Side-chain choices for an antibody against a Bacillus XRE family regulator

A lysine on one helix of the target was the most distinctive residue of this site, met at once by a salt bridge, a backbone hydrogen bond and packing from both antibody chains. The target was an XRE family transcriptional regulator from Bacillus, and the binder was an antibody Fv. All structures and binding effects here were computed, not measured.

Target sequence: MKNNVVAKLVGRKLREIRDKRNYSQRQLAEKLGVSDSYLSKVEKGQPVSLKLLERIADILNVHISYFFIEDDELNEFSDAQKELLFEPDLSLDKIKEKFQFIKYQDKEVTDDELRVMLNVLEVYRNSKNEGRTN

Starting design: VH: QVQLVQSGAEVKKPGASVKVSCKASGYTFTKFAMHWVRQAPGQGLEWMGYINPERGKTKYNEKFKGKATMTSDTSASTAYMELSSLRSDDTAVYYCARDNIPSLAFDYWGQGTTVTVSS VL: DIVMTQSPSTLSASVGDRVTITCKASQSIYGYLAWYQQKPGKAPKLLISDASSLQSGVPSRFSGSGSGTEFTLTISSLQPDDFATYFCQQLDVYPDTFGQGTKLEIK

Modelled complex:
């Protein structure tokens, strides 16, 4: 994924979860098995592969969709609902079954960004539908 | 020196099970995922899945869900893969391989375990 | 699943030759590709990660290039130790997939 907008969002979300869990950048780098320098670049928007991001999500025990959803899209959800939304048992395989363009905060979505965003879109739409069906 | 040593060759009948081990040394076992890769005779490489030993988290190639079960014993620095309900087309060499972060390429491989399934 | 297609399937060459092996992905994998060497009866050995990053201990006559859907492995001056089968692997998404292999034989 090479678009600066999506990669910067991933980096911001990674920093956000690090802060919420009271890790220093060095402590998170140790937990992930990467150098401090590498983690700093990722938090500043260096692209990562979807496989690496999935590994990072597994290590941090969050669903990968956490990295693609801004907090302002979640303003309607309680803390308990947010916790369920990012439950890691949702799979990327379901996201890959569908392909659509997504605009995010007035930014263009490139082909690389689209591929990442489509993986997240299916999870998000399924979670909203399942959580509101009854 | 990173080293992955697998259990020895196995000959099994159809319907049986086999459990292949992969003992790791020379690195912190829980900091790296362990993958399993199959190579049937005269064929290429097929990724089967991985286990992350820290929490026992697994991911399987859909082709092998229900066939393969991946586990680990962190106190023994050993990963295991069990194949159930063996068929003749499960005859292959099975490799364990460690990935590396951030590339996720497989930088160290076990020597392979030949599993032969015949009547 | 991303299909990785290698060409040629078999390549005959002499010591000292420059050799190029190609790997095509069925969709963009950006630069997330690895190359492996495998000798008969042995496990694969990692040569290159991230399309072009040479693994420590691998001779500099090996190089990788490409991005998107097309990638090449080049051996600039073939040595006797280089006769083997070569595989590419995409590392962008699960499931991991490998090319079918290219057997490099002595002419």
């Amino acid at each position: 994924m090479k678009n600066n907008v999506v990669a910067k969002l991933v980096g911001r979300k990674l920093r956000e979860i690090r802060d919420k869990r009271n890790y220093s950048q060095r402590q998170l780098a140790e937990k992930l098995g990467v150098s401090d320098s590498y983690l700093s670049k990722v938090e500043k928007g260096q692209p990562v592969s979807l496989k690496l991001l999935e590994r990072i999500a597994d290590i941090l025990n969050v669903h990968i969709s956490y990295f693609f959803i801004e907090d302002d899209e979640l303003n309607e959800f309680s803390d308990a609902q947010k916790e369920l939304l990012f439950e890691p048992d949702l799979s990327l395989d379901k996201i890959k079954e569908k392909f659509q363009f997504i605009k995010y905060q007035d930014k263009e979505v490139t082909d690389d960004e689209l591929r990442v965003m489509l993986n997240v879109l299916e999870v998000y739409r399924n979670s909203k539908n399942e959580g509101r069906t009854n | 020196q990173v080293q992955l040593v697998q259990s020895g060759a196995e000959v099994k009948k159809p319907g049986a099970s086999v459990k292949v081990s992969c003992k790791a040394s020379g690195y912190t076992f829980t900091k790296f995922a362990m993958h399993w890769v199959r190579q049937a005779p005269g064929q290429g490489l097929e990724w089967m899945g991985y286990i992350n030993p820290e929490r026992g988290k697994t991911k399987y190639n859909e082709k092998f869900k229900g066939k393969a079960t991946m586990t680990s014993d962190t106190s023994a620095s050993t990963a295991y893969m069990e194949l159930s309900s063996l068929r003749s087309d499960d005859t292959a060499v099975y490799y364990c391989a460690r990935d590396n972060i951030p590339s996720l390429a497989f930088d160290y491989w076990g020597q392979g375990t030949t599993v032969t399934v015949s009547s | 699943d991303i299909v990785m297609t290698q060409s040629p399937s078999t390549l005959s060459a002499s010591v000292g030759d420059r050799v190029t092996i190609t790997c095509k992905a069925s969709q963009s994998i950006y630069g997330y590709l690895a190359w492996y060497q495998q000798k008969p009866g042995k496990a694969p050995k990692l040569l290159i990660s991230d399309a072009s990053s040479l693994q420590s201990g691998v001779p500099s006559r090996f190089s990788g290039s490409g991005s998107g859907t097309e990638f090449t492995l080049t051996i600039s001056s073939l040595q006797p130790d280089d006769f083997a089968t070569y595989f590419c692997q995409q590392l962008d998404v699960y499931p991991d997939t490998f090319g079918q292999g290219t057997k490099l034989e002595i002419k």

Binder residues are marked HC (heavy chain) or LC (light chain) and numbered sequentially along each chain. In the starting model that lysine, target K51, paired with LC D96, formed a backbone hydrogen bond with LC D92, and lay against HC L104 and LC Y94. HC D99, HC E54 and HC K59 formed salt bridges with target R55, K31 and E54, respectively. HC I101 rested on target V34, HC P102 on target Y38, and LC Y32 on target S49. A script chose the mutations, and each trial was compared with the parent sequence, the best design up to that point.

Our calculations indicated that LC D92E favored complex formation with the target. In CDR-L3, the aspartate had shared a backbone hydrogen bond with target K51. Glutamate kept it and added hydrogen bonding to the backbone of target L50, while LC Y32 settled against target V48. The extra methylene probably gave a better reach without altering the charge. The mutation entered the parent sequence.

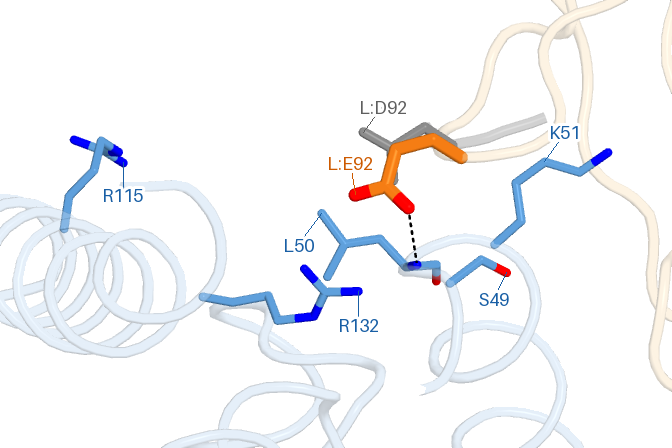
LC D92E, with the old side chain in gray, the new one in orange, and target S49, L50, K51, R115 and R132 in blue. Here and below, any dashes link polar atoms that lie close in one sampled model; the discussion ignores those that don't recur across predictions.

Bottom line on LC V93A: predicted binding was essentially unaffected. This CDR-L3 valine had packed against target L50, whereas the smaller alanine only grazed target K51. Elsewhere, HC I101 gained contact with target R55. The valine's packing appeared dispensable, but the parent sequence stayed as it was.

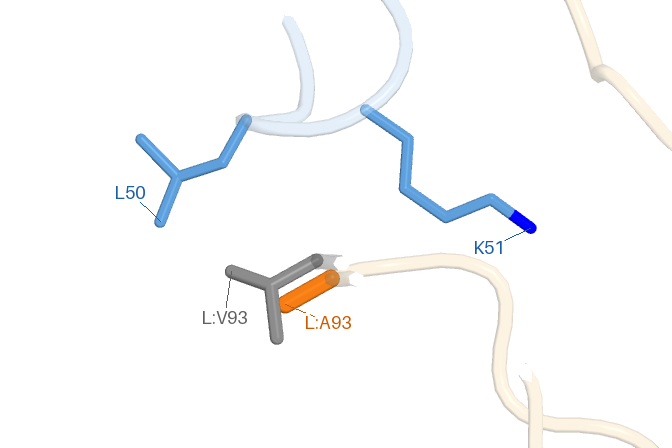
LC V93A beside target L50 and K51.

It seemed that HC L104D, when placed in the parent sequence, was strongly unfavorable to predicted binding. The CDR-H3 leucine had lain against target K51 and L52, and with aspartate the complex could not be modelled reliably. A nearby lysine does not guarantee a salt bridge: the short, charged side chain probably faced a largely nonpolar surface that could not replace the water around it.

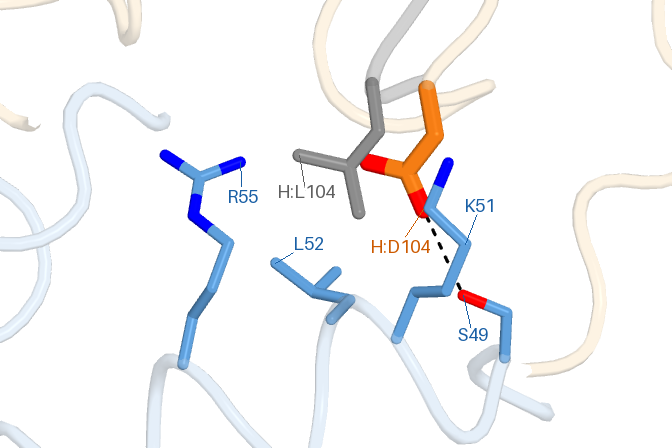
HC L104D with target S49, K51, L52 and R55.

The calculations indicated that LC Y30I/Y32N strongly disfavored complex formation. In CDR-L1, neither residue at position 30 held a lasting contact, but asparagine at 32 reduced the ring's packing on target V48 and S49 to a brush with S49. The antibody shifted, and LC E92 lost its backbone pairing with target L50 and K51, while LC V93 left L50. New hydrogen bonds from HC K31 to target E30 and from LC L91 to target K51 evidently did not compensate. The shares of the two mutations could not be separated.

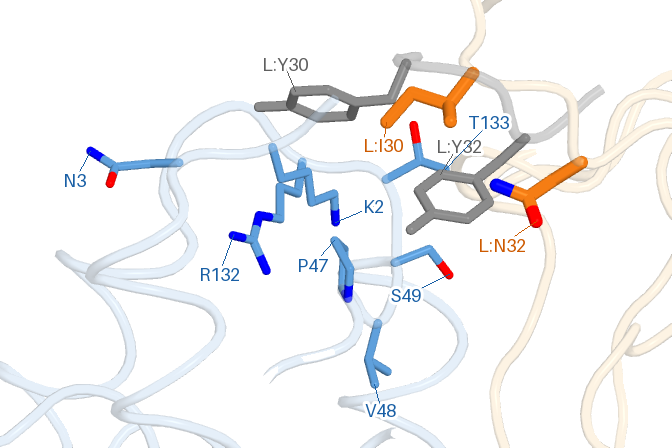
LC Y30I/Y32N near target N3, P47, V48, S49 and R132.

Bottom line on LC Y32A/V93Q: much poorer predicted binding. Alanine gave up the packing on target V48 and S49, and glutamine exchanged packing on target L50 for a faint touch on K51. HC I101 gained contact with target R55. Weakening both light-chain contacts along this one stretch of the target may explain the size of the loss.

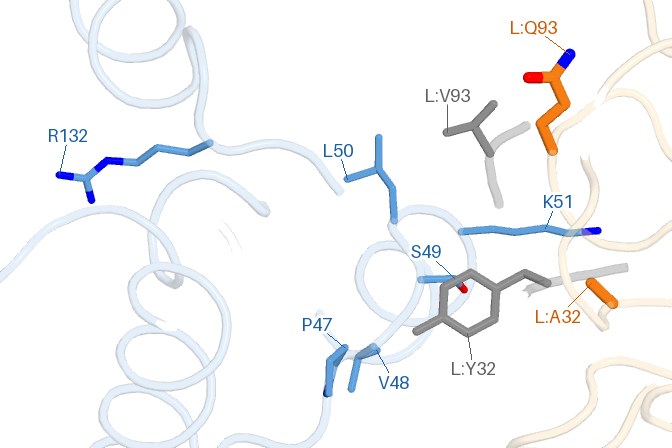
LC Y32A/V93Q alongside target V48, S49, L50 and K51.

In the parent sequence, HC R55L/LC Y32L seemed highly unfavorable to modelled binding. The CDR-H2 arginine had hydrogen-bonded to the backbone of target D58, and the tyrosine had covered target V48 and S49. A leucine side chain offers neither a hydrogen-bond donor nor a flat ring, but no trustworthy arrangement emerged to show which loss mattered more.

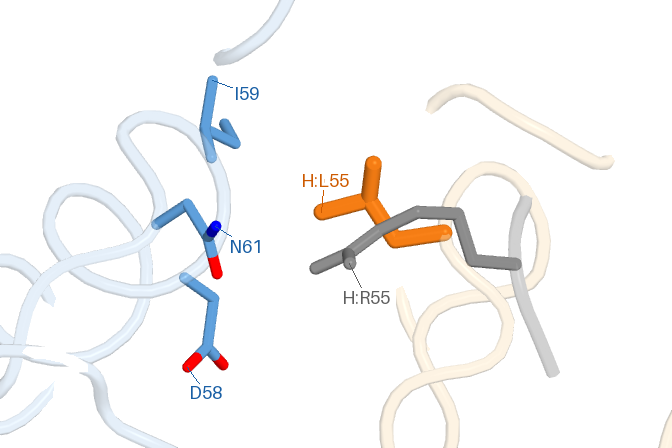
HC R55L with target D58, I59 and N61.

Our calculations indicated that LC Y32S disfavored complex formation. Serine made no stable contact where tyrosine had met target V48 and S49. The LC E92 backbone pairing and LC V93 packing disappeared too, although HC K31 and LC L91 gained hydrogen bonds. This single mutation isolated position 32 and suggested, in line with the paired mutations, that the target loop suited a broad aromatic ring.

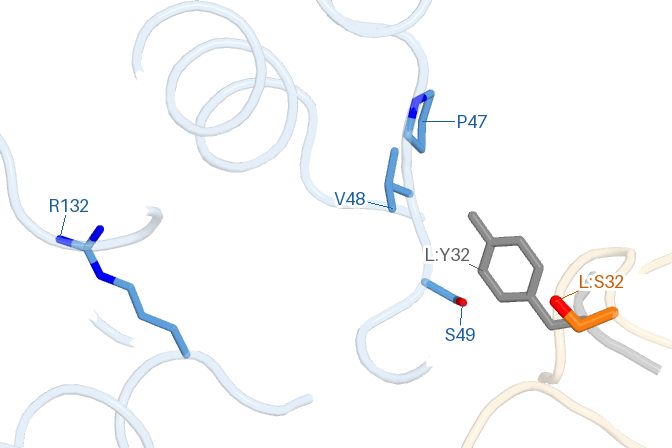
LC Y32S next to target P47, V48, S49 and R132.

Bottom line on LC Y30T: poorer computed binding. Neither tyrosine nor threonine touched the target consistently, so direct contacts did not explain the result. HC I101 gained packing on target L32 and L52, but LC Y32 lost target V48 and LC E92 lost its backbone pairing. Position 30 may have acted indirectly, through the placement of its neighbors.

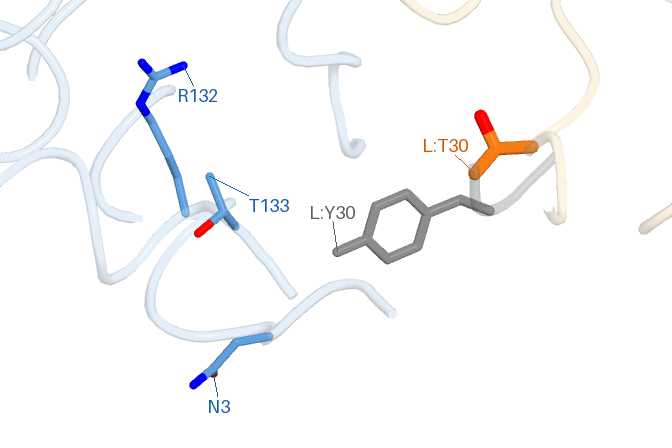
LC Y30T with target N3, R132 and T133.

It seemed that LC E92Y, when placed in the parent sequence, was unfavorable to predicted binding. Tyrosine retained the backbone pairing with target L50 and K51 and packed against S49, but lacked glutamate's additional hydrogen bond to L50. LC Y32 lost target V48, while HC I101 reached target R55. Since glutamate outranked both aspartate and tyrosine, length and a carboxylate probably counted together.

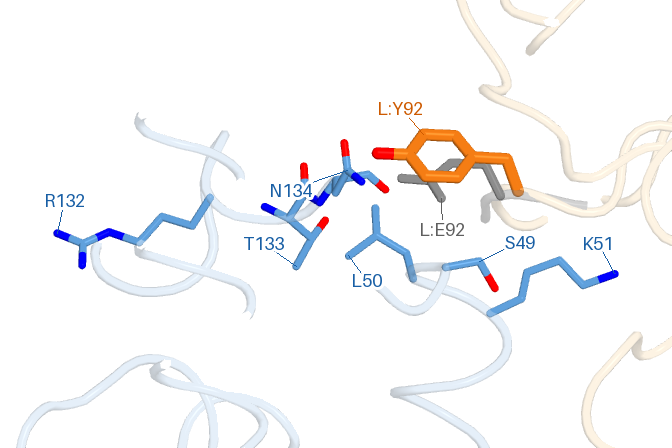
LC E92Y near target S49, L50, K51 and R132.

The calculations indicated that LC Y30F was roughly neutral toward complex formation. Phenylalanine just brushed target N3 and R132, where tyrosine had held no lasting contact. The hydroxyl thus appeared unnecessary, and in this background keeping the ring was tolerated better than threonine had been. The mutation was not carried forward.

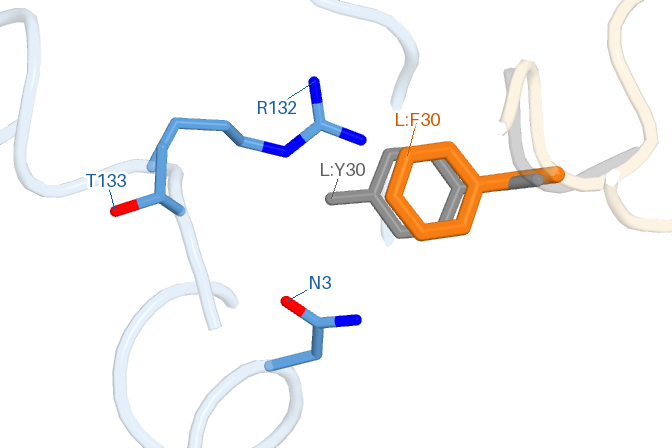
LC Y30F with target N3, R132 and T133.

Bottom line on HC A33Y/LC Y30S: improved predicted binding. In CDR-H1, alanine had scarcely reached target R55, whereas tyrosine packed against target R55 and D58 and hydrogen-bonded to D58. Serine at LC 30, like its predecessor, made no persistent contact. A ring filling space against the helix was the more visible explanation, but neither mutation was tested alone. Both joined the parent sequence.

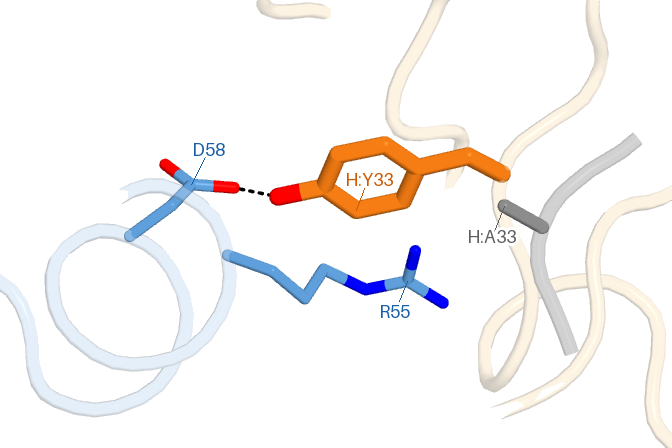
HC A33Y beside target R55 and D58.

In this new parent sequence, HC I101F/LC Y94F seemed unfavorable to modelled binding. The CDR-H3 isoleucine had contacted target G33, V34 and L52, and phenylalanine spread across L32, V34, L52, R55 and I56. In CDR-L3, position 94 kept target K51 but lost target E54. The LC Y32 contact with target V48 and the LC E92 backbone pairing also vanished. Broader packing in one place did not ensure a better interface overall, though neither mutation could be blamed alone.

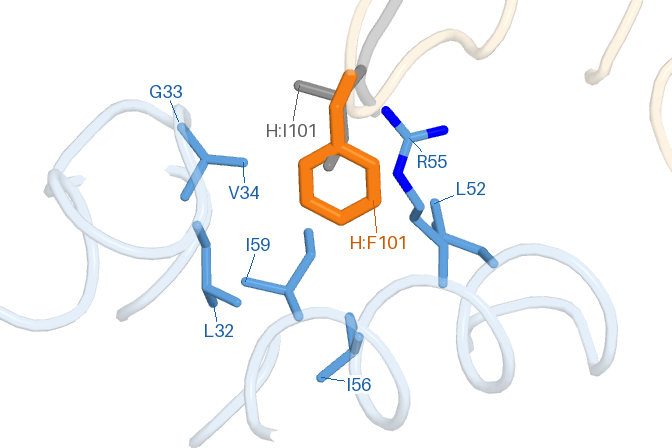
HC I101F among target L32, G33, V34, L52, R55 and I56.

Our calculations indicated that HC K31I/LC Q89Y disfavored complex formation. The CDR-H1 lysine had grazed target E30 and R55, and isoleucine extended this to target K31, L32 and G33 without packing firmly. In CDR-L3, tyrosine lost glutamine's slight contact with target K51. The LC L91 backbone gained a hydrogen bond to that lysine, but LC E92 lost its backbone pairing and LC Y32 left target V48. Those losses plausibly mattered, whichever mutation caused them.

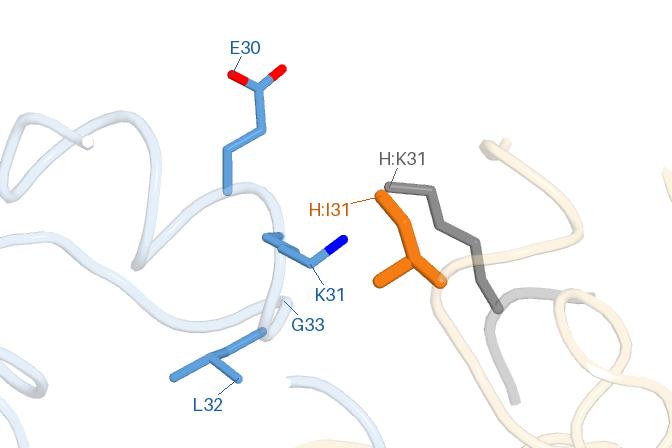
HC K31I with target E30, K31, L32 and G33.

Bottom line on HC K59E: computed binding was about the same. In the parent sequence, this CDR-H2 lysine now only skimmed target E54, so there was probably little attraction to lose. Still, glutamate put like charges close together, and both the LC E92 backbone pairing and the LC Y32 contact with target V48 were lost. The contacts did not explain why this cost so little. Lysine was retained.

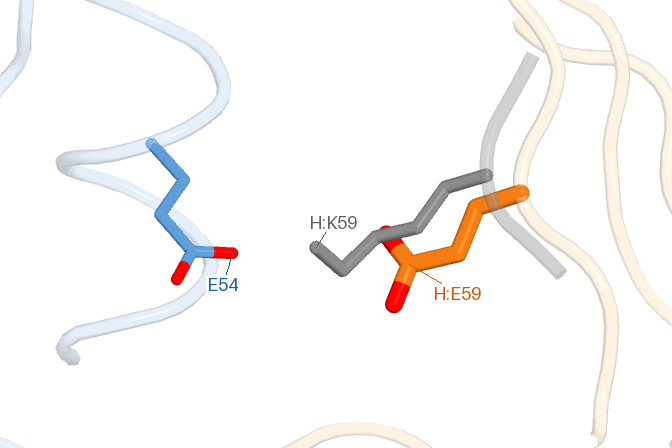
HC K59E next to target E54.

It seemed that HC L104W, when placed in the parent sequence, was severely unfavorable to predicted binding. Leucine had nestled among target K51, L52 and R55, and tryptophan yielded no dependable model of the complex. Read alongside the aspartate trial, this suggested a nonpolar site of limited size, unsuited to either a carboxylate or a bulky indole.

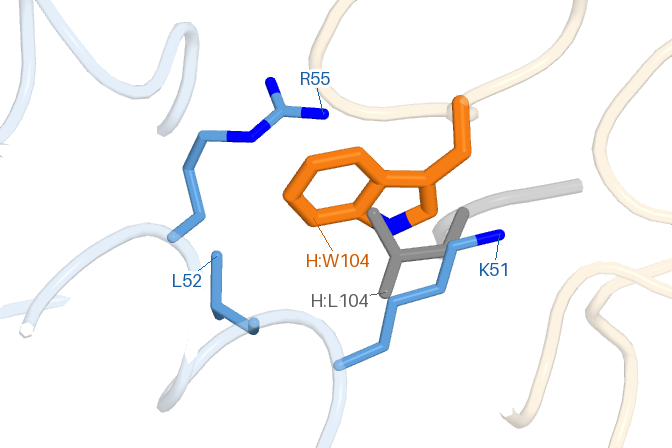
HC L104W with target K51, L52 and R55.

The calculations indicated that HC I101P favored complex formation. Isoleucine's packing on target G33, V34 and L52 gave way to light touches on L32, G33, V34 and R55. Elsewhere, HC E54 gained a salt bridge with target K31, and LC Y32 and LC E92 gained hydrogen bonds to the backbones of target V48 and L50, respectively. HC Y33 and HC N52 lost theirs to target D58. Proline restricts the backbone and may have held CDR-H3 in a shape that suited the wider interface. The mutation was kept.

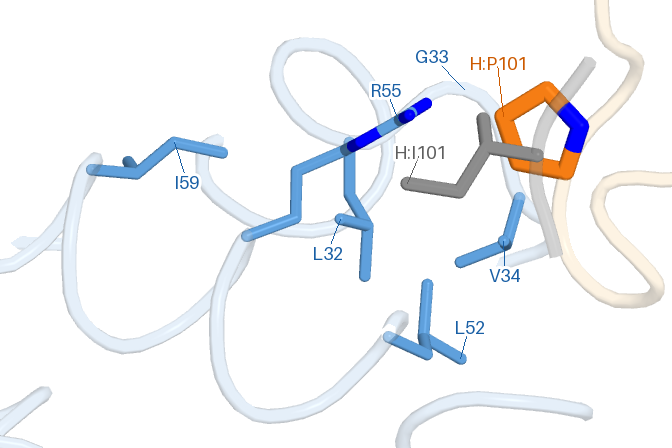
HC I101P among target L32, G33, V34, L52 and R55.

The best design overall carried HC A33Y/I101P and LC Y30S/D92E. It ranked far above the start in predicted binding, and its interface was modelled with moderate confidence.

Final design: VH: QVQLVQSGAEVKKPGASVKVSCKASGYTFTKFYMHWVRQAPGQGLEWMGYINPERGKTKYNEKFKGKATMTSDTSASTAYMELSSLRSDDTAVYYCARDNPPSLAFDYWGQGTTVTVSS VL: DIVMTQSPSTLSASVGDRVTITCKASQSISGYLAWYQQKPGKAPKLLISDASSLQSGVPSRFSGSGSGTEFTLTISSLQPDDFATYFCQQLEVYPDTFGQGTKLEIK

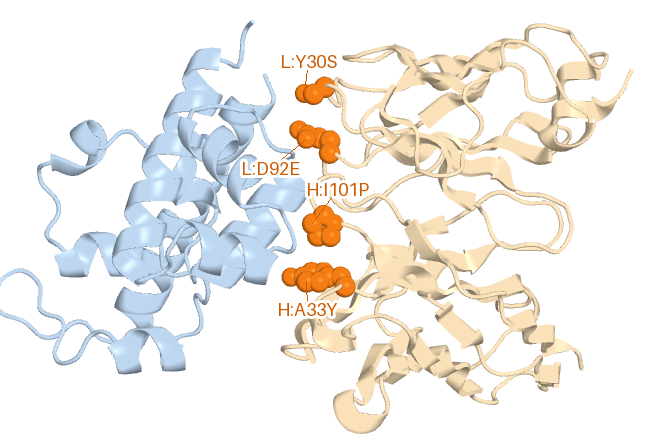
The whole final complex, with the target in pale blue, the binder in pale orange, and side chains that differ from the start as orange spheres.

For this target, the predictions most clearly favored a medium-sized aliphatic side chain at HC 104, against target K51, L52 and R55, a tyrosine at LC 32, along target V48 and S49, and a glutamate at LC 92. In the final model that glutamate bonded to the backbone of target L50 and K51 and formed a salt bridge with target R132. They also favored proline at HC 101 and, together with serine at LC 30, tyrosine at HC 33 over target R55.

Complementary charges surrounded this core, with LC D96, HC D99, HC E54 and HC K57 facing target K51, R55, K31 and D58, respectively, although no trial varied them. HC P102 and LC Y94 supplied further packing, while LC 93 and HC 59 each tolerated a substitution. The predictions argued against an acidic or oversized residue at HC 104, loss of the ring at LC 32, tyrosine at LC 92 and threonine at LC 30. They generally preferred designs that kept the light chain seated along target V48 to K51.